# Substitutions in a minibinder against an Mrr domain protein

The target is the restriction endonuclease type IV Mrr domain-containing protein from Ignisphaera aggregans.

Target sequence: MTTIMPNSETYLTPILQLLNRLGVEELSNIVRRAIKLISEKGVSINHVLAELLIYYYLLRQGYSYVSIEESVGIVRCDVYAVKEEFNICIEIEFYSVPQDFVLNRTKYILARHIRKLIQIAKSNIKAAVFAYPYGSIPLVPLEIMKPIDNRSKKKIVELVSSIREMLPLDNSDIDYLMKVEIHSIYIFDIDTGKIYELTPSEAEYLITLYENRVLRK

Starting binder sequence: DDDDDDEEDLIDLLLDILNAPKNDKAILEKLRKLAKLILSMAKKNGYPVKKAMKSVKKILSLIAKIKGIDSKKVPKISKSMFKKFAKSAQ

Folding the sequences together gives this model.
């Protein structure tokens, strides 16, 4: 684990480097929020940098309201954004796993995605976005990335059953998974300041291609 | 308490600098104040002063790049302050 330093220069340099990469001309109080998340709440610097990167990306995409670390009903969004009547909750996934779950890493990560999707589906949020660092393979369940009409309830029941010891769910939760919308998948690169936005179809194709080359099913 | 106030002062000053118009006549003095505050906070928290001074130089350089400030003016801002701070820290 990288040592967390409470002094100001440990987070100012990487924040300023990011702002310079992005060519930000005018700043909001989001920089104040970002600094306080690191210094007061103990959020990792890389997590906050990803939130800032996505924050500015969404502003450039024309979202009229963007915030970081916002709670909307029962869900906490790493980034939350609104464009007219369309709103999204962005969850950033670095694949960190608590020590107790190292032997069940894949199952833990899957359960985390499913919990977030259910929370979003129960909230007043139109769609989810999952964001992954460059070089990572998105682990969003493929069945949930399909259009709603193309989802198999049987496959979603099987998915939920595979994680039941970590996330017990009932039939109403399965119904939420059958209808929750994924808007897109982001691949972000803090070092370049770039985001690659994939449609669910593009992300599904990429995951399938990776699985065929690496995992043989 | 005082550490929380210092951080708020740091953020206020940082944002004032970053949002300042390009022709702000006080920008160099604001940069000097920012550098002084960072070094003072580092001293209060027992952070290695020589590392803090190195970081301040980089922070000022990055801000100058963002704001379009002549990079040759940045070392002059820090020179006397580093001398004073290094003396008090030893």

All structures and binding effects described here are computed, not measured.

## The surface around target L16, L27 and E9

The first mutant combines L18->F, A42->S and A52->G, and its predicted affinity increases. On binder helix 1, L18 rests against target L27, whereas the larger F18 reaches both L27 and L16. On helix 2, S42 turns a marginal contact with target E9 into a hydrogen bond. G52 on helix 3 only grazes E9, as the alanine does.

Elsewhere, binder E7 gains contact with target I35 and binder K67 hydrogen bonds to the target E25 backbone, while binder L15 loses target V31 and R32. The aromatic ring and the hydroxyl are both plausible contributors, though neither is tested alone. This mutant becomes the parent sequence.

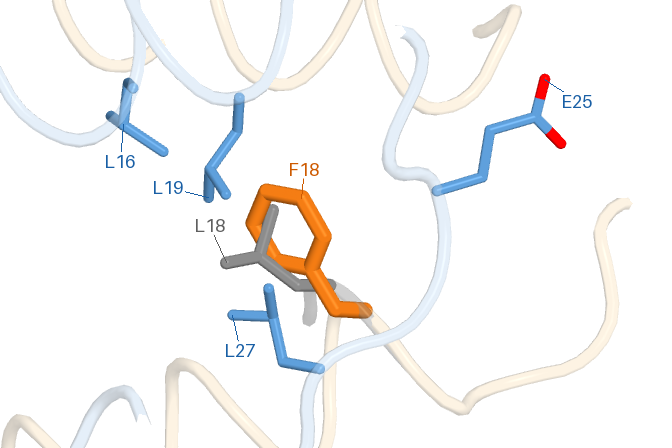
L18->F beside target L16 and L27, with the old side chain in gray, the new one in orange and target residues in blue. In every panel, a dashed line is a polar contact in that particular model; the text goes by what most predictions agree on, which may be fewer bonds.

With E7->F, I63->L and I66->V, computed binding goes down sharply. In the parent sequence, E7 on helix 1 hydrogen bonds to target Y11 and S39, while I63 and I66 on helix 3 meet target L16 and N20, respectively. The mutant cannot be placed reliably, so its contacts are unknown, but a phenylalanine side chain cannot supply those hydrogen bonds. The parent sequence stays.

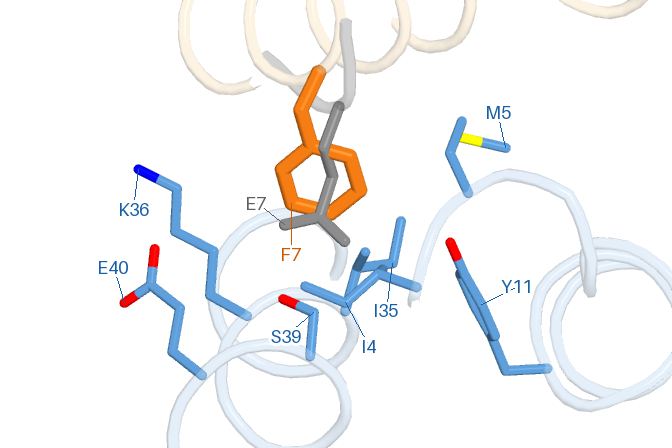
E7->F among target Y11, I35, S39 and E40.

The mutant carrying D12->G, K58->V and I59->E ranks far worse and is dropped. It gives up the salt bridge from binder D12 to target R32 and the contact from binder K58 to target T13. Binder I59 lies against target E9, L12 and L16, where a glutamate would face a like charge and two hydrophobic side chains. That mismatch may help explain why the binder adopts a different pose, with E59 hydrogen bonding to target Y205.

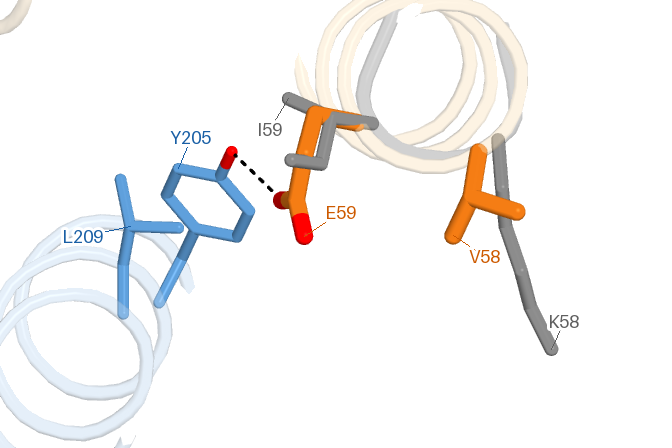
I59->E and K58->V with target Y205 and L209, the parent binder overlaid on the mutant's pose.

Together, N19->D, N45->Q and K58->D are predicted to be strongly deleterious. Binder N19 hydrogen bonds to the target L27 backbone, but D19, which lacks the amide donor, hardly reaches that residue. D58 loses target T13, and binder I38 loses target L12. Q45 on helix 2 makes fuller contact with target N7, apparently too little to compensate, and none of these substitutions is kept.

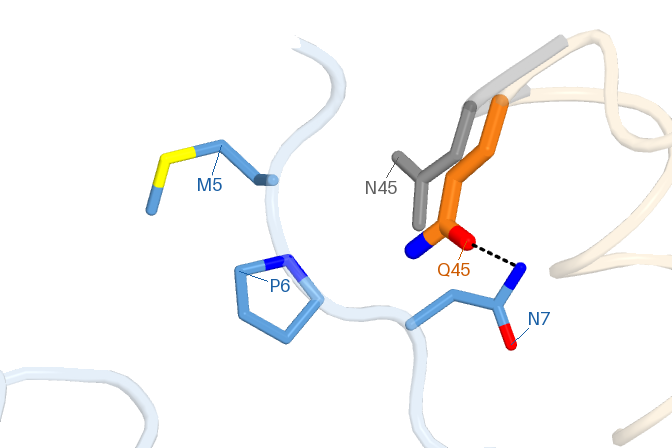
N45->Q next to target M5, P6 and N7.

## Binder helix 1 along target R32 and K36

E7->D, E8->A and L15->I, all on helix 1, give a much poorer predicted binder. The shorter D7 keeps its charge but loses the hydrogen bonds to target Y11 and S39, suggesting that reach matters here. A8 cannot form the salt bridges that E8 makes with target R32 and K36. I15 only brushes target L27 and S28, where leucine sits closely. The parent sequence is retained.

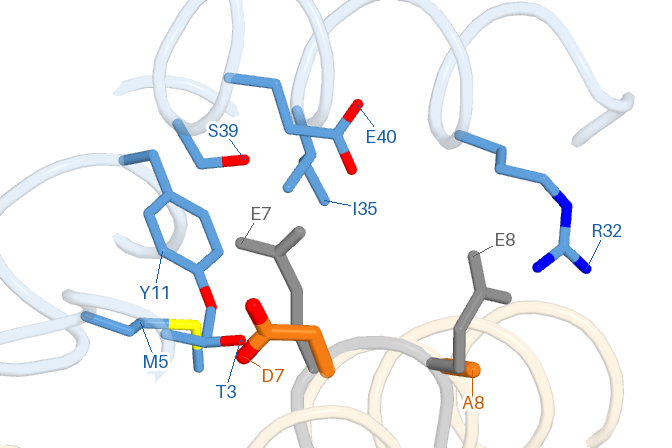
E7->D and E8->A near target Y11, R32 and S39.

Predicted affinity decreases steeply with I11->P, D12->E and Y47->L, and the mutant is discarded. No dependable pose emerges. In the parent sequence, I11 lies against target R32, I35 and K36, D12 pairs with R32, and the loop residue Y47 contacts target N7 and T10. Proline is a natural suspect because it shrinks the hydrophobic side chain and can disrupt helix 1, but its effect is not isolated.

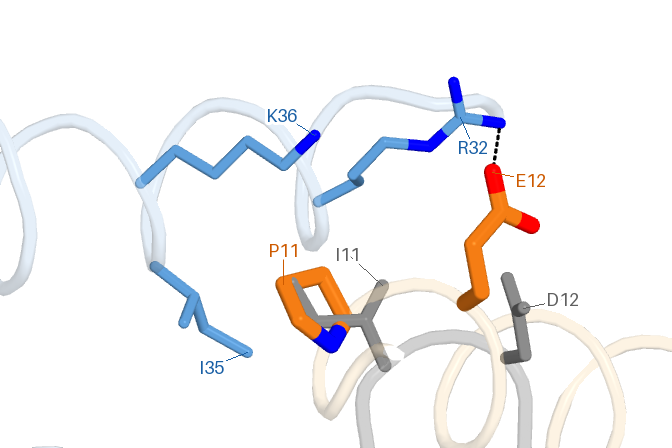
I11->P and D12->E opposite target R32, I35 and K36.

The next mutant, with D12->S, L15->I and K67->R, ranks far worse. S12 offers target R32 a hydrogen bond in place of a salt bridge, I15 keeps target L27 but loses S28, and R67 loses the hydrogen bond to the target E25 backbone. Helix 2 also loosens, with I38 losing target E9 and L12, and S42 its bond to E9. Several modest losses may add up, and the parent sequence stands.

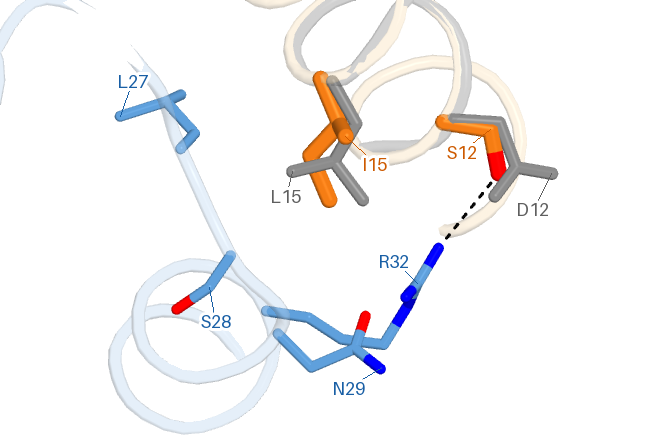
L15->I and D12->S alongside target L27, S28 and R32.

Computed binding goes far down with E7->K, F18->G and I38->A, which are not carried forward. K7 finds no stable partner to replace target Y11 and S39, even though acidic target E40 lies near the original glutamate. G18 has no ring to span target L16 and L27, and A38 no longer reaches target E9 and L12. The hydrogen bonds from binder N19 and S42 disappear too, so the damage seems widely spread.

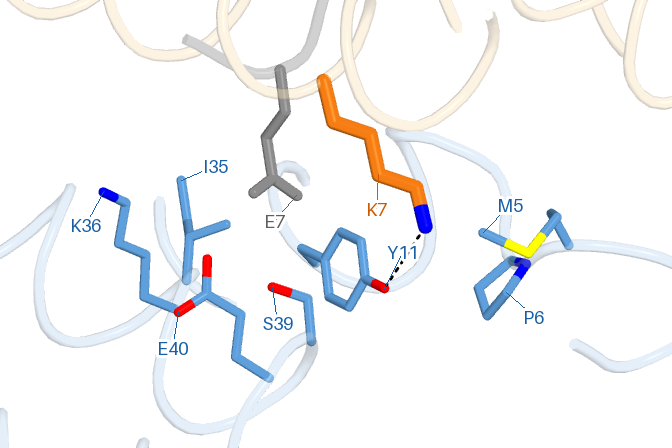
E7->K with target Y11, K36, S39 and E40.

## Binder helix 3 and its neighbors at target L12, L16 and N20

Combining E8->K, L62->Y and K65->G is predicted to be highly deleterious, and the parent sequence is unchanged. The mutant's placement is uncertain, leaving only the old contacts as a guide. K8 would put a positive charge beside target R32 and K36. On helix 3, tyrosine may be too bulky for the place of L62 against target L16 and Q17, while G65 removes the side chain that meets target N20.

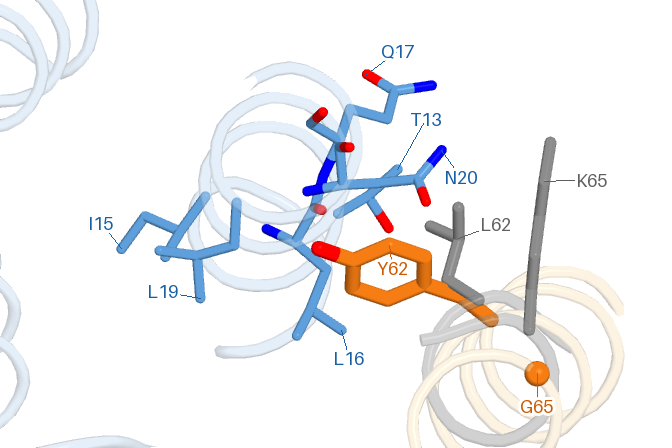
L62->Y and K65->G near target L16, Q17 and N20, with the mutant overlaid on the parent's pose.

L15->V, S55->A and I63->L make a far poorer predicted binder, which is set aside. The original residues contact target L27 and S28, target E9, and target L16, respectively. These substitutions look mild, and without a trustworthy pose the contacts do not explain the size of the drop.

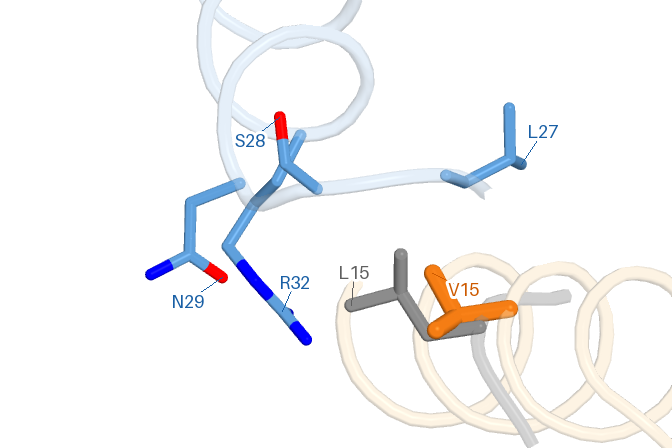
L15->V beside target L27, S28, N29 and R32.

For E8->N, L10->E and I63->R, predicted affinity decreases greatly. No reliable complex is modelled, but each substitution seems mismatched to its site. Neutral N8 cannot form salt bridges with target R32 and K36. Binder L10 and I63 cover target L12 and L16, so their replacements would bring charges against hydrophobic surface. The parent sequence remains.

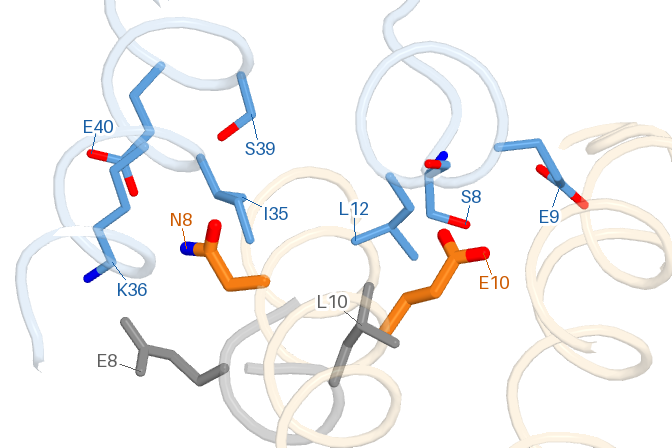
E8->N and L10->E near target L12 and K36, with the mutant overlaid on the parent's pose.

A mutant with E7->F, F18->L and I66->V ranks much worse and is not kept. Its binding mode is unresolved. F7 again removes the group that hydrogen bonds to target Y11 and S39, and V66 shortens the side chain facing target N20. L18 restores the starting residue, which contacts target L27 but not L16 in the starting design. E7->F and I66->V appear together in the second mutant as well, so their effects remain entangled.

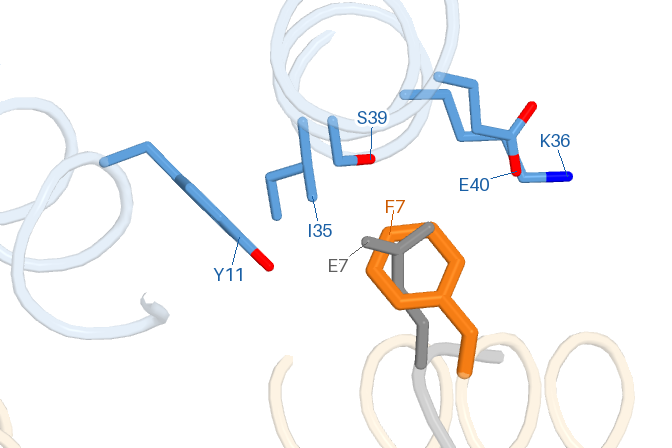
E7->F beside target Y11, I35, K36 and S39.

## Around target E9 and the flanking contacts

With E8->K, I38->A and S42->V, computed binding goes down heavily, leaving the parent sequence in place. There is no credible pose to inspect, but K8 would again face the positive target R32 and K36. On helix 2, alanine offers less surface than I38 to target E9 and L12, and valine lacks the hydroxyl through which S42 bonds to E9.

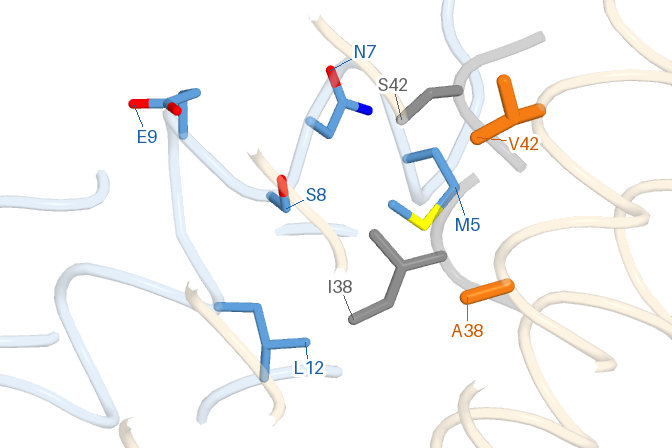
I38->A and S42->V near target N7, E9 and L12.

The combination of E8->D, Y47->L and G52->R is predicted to be beneficial. D8 preserves the salt bridges to target R32 and K36, suggesting that charge matters more than length at this position. L47 only skims target N7 and E9, whereas Y47 rests on target N7 and T10. R52, like the glycine, hardly meets target E9. Binder D4 also comes near the like charge of target E40, so the contacts do not explain the gain. This mutant becomes the parent sequence.

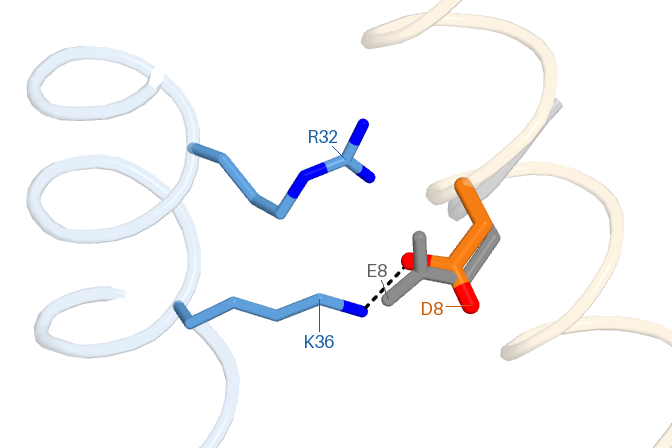
E8->D facing target R32 and K36.

Against that parent sequence, L47->M, L62->A and I66->V rank far worse. M47 settles against target N7, but A62 keeps only target L16, losing T13 and Q17, and V66 keeps target N20 while losing L16. Binder I59 also loses target L16, and binder K67 its backbone hydrogen bond. Binder K58 trades target T13 for a salt bridge with target E9, and binder D3 reaches target M5. These gains apparently cannot offset the thinner packing along helix 3, and the mutant is dropped.

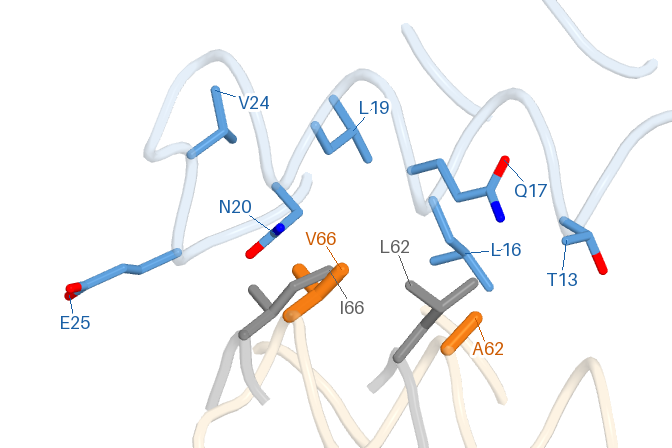
I66->V and L62->A opposite target T13, L16, Q17 and N20.

## The whole interface

The best design overall carries E8->D, L18->F, A42->S, Y47->L and A52->R (by way of glycine). It is a far better predicted binder than the starting design, and its interface is modelled with confidence.

Final sequence: DDDDDDEDDLIDLLLDIFNAPKNDKAILEKLRKLAKLILSMSKKNGLPVKKRMKSVKKILSLIAKIKGIDSKKVPKISKSMFKKFAKSAQ

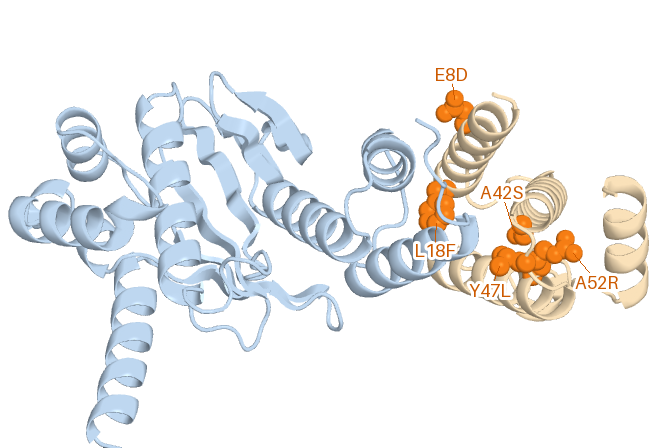
The final complex, with the target in pale blue, the binder in pale orange and side chains that differ from the start as orange spheres.

Since the substitutions always come in groups, preferences at single positions are inferences. On binder helix 1, the predictions favor acidic residues facing target R32 and K36, with either acid at position 8 and aspartate at 12. They also favor a glutamate at 7, long enough to reach target Y11 and S39.

The target's L12, L16, L27 and I35 appear to need substantial hydrophobic partners, supplied by binder L10, I11, L15, F18, I38, I59, L62, I63 and I66. Around these, the favored design keeps hydrogen bond donors at N19, S42 and K67, and lysines at 58 and 65 against target T13 and N20.

The predictions argue against neutral or positive residues at binder position 8, charges at 10, 59 or 63, proline within helix 1, beta-branched residues at 15, and trimming the hydrophobic side chains that cover target L12 and L16.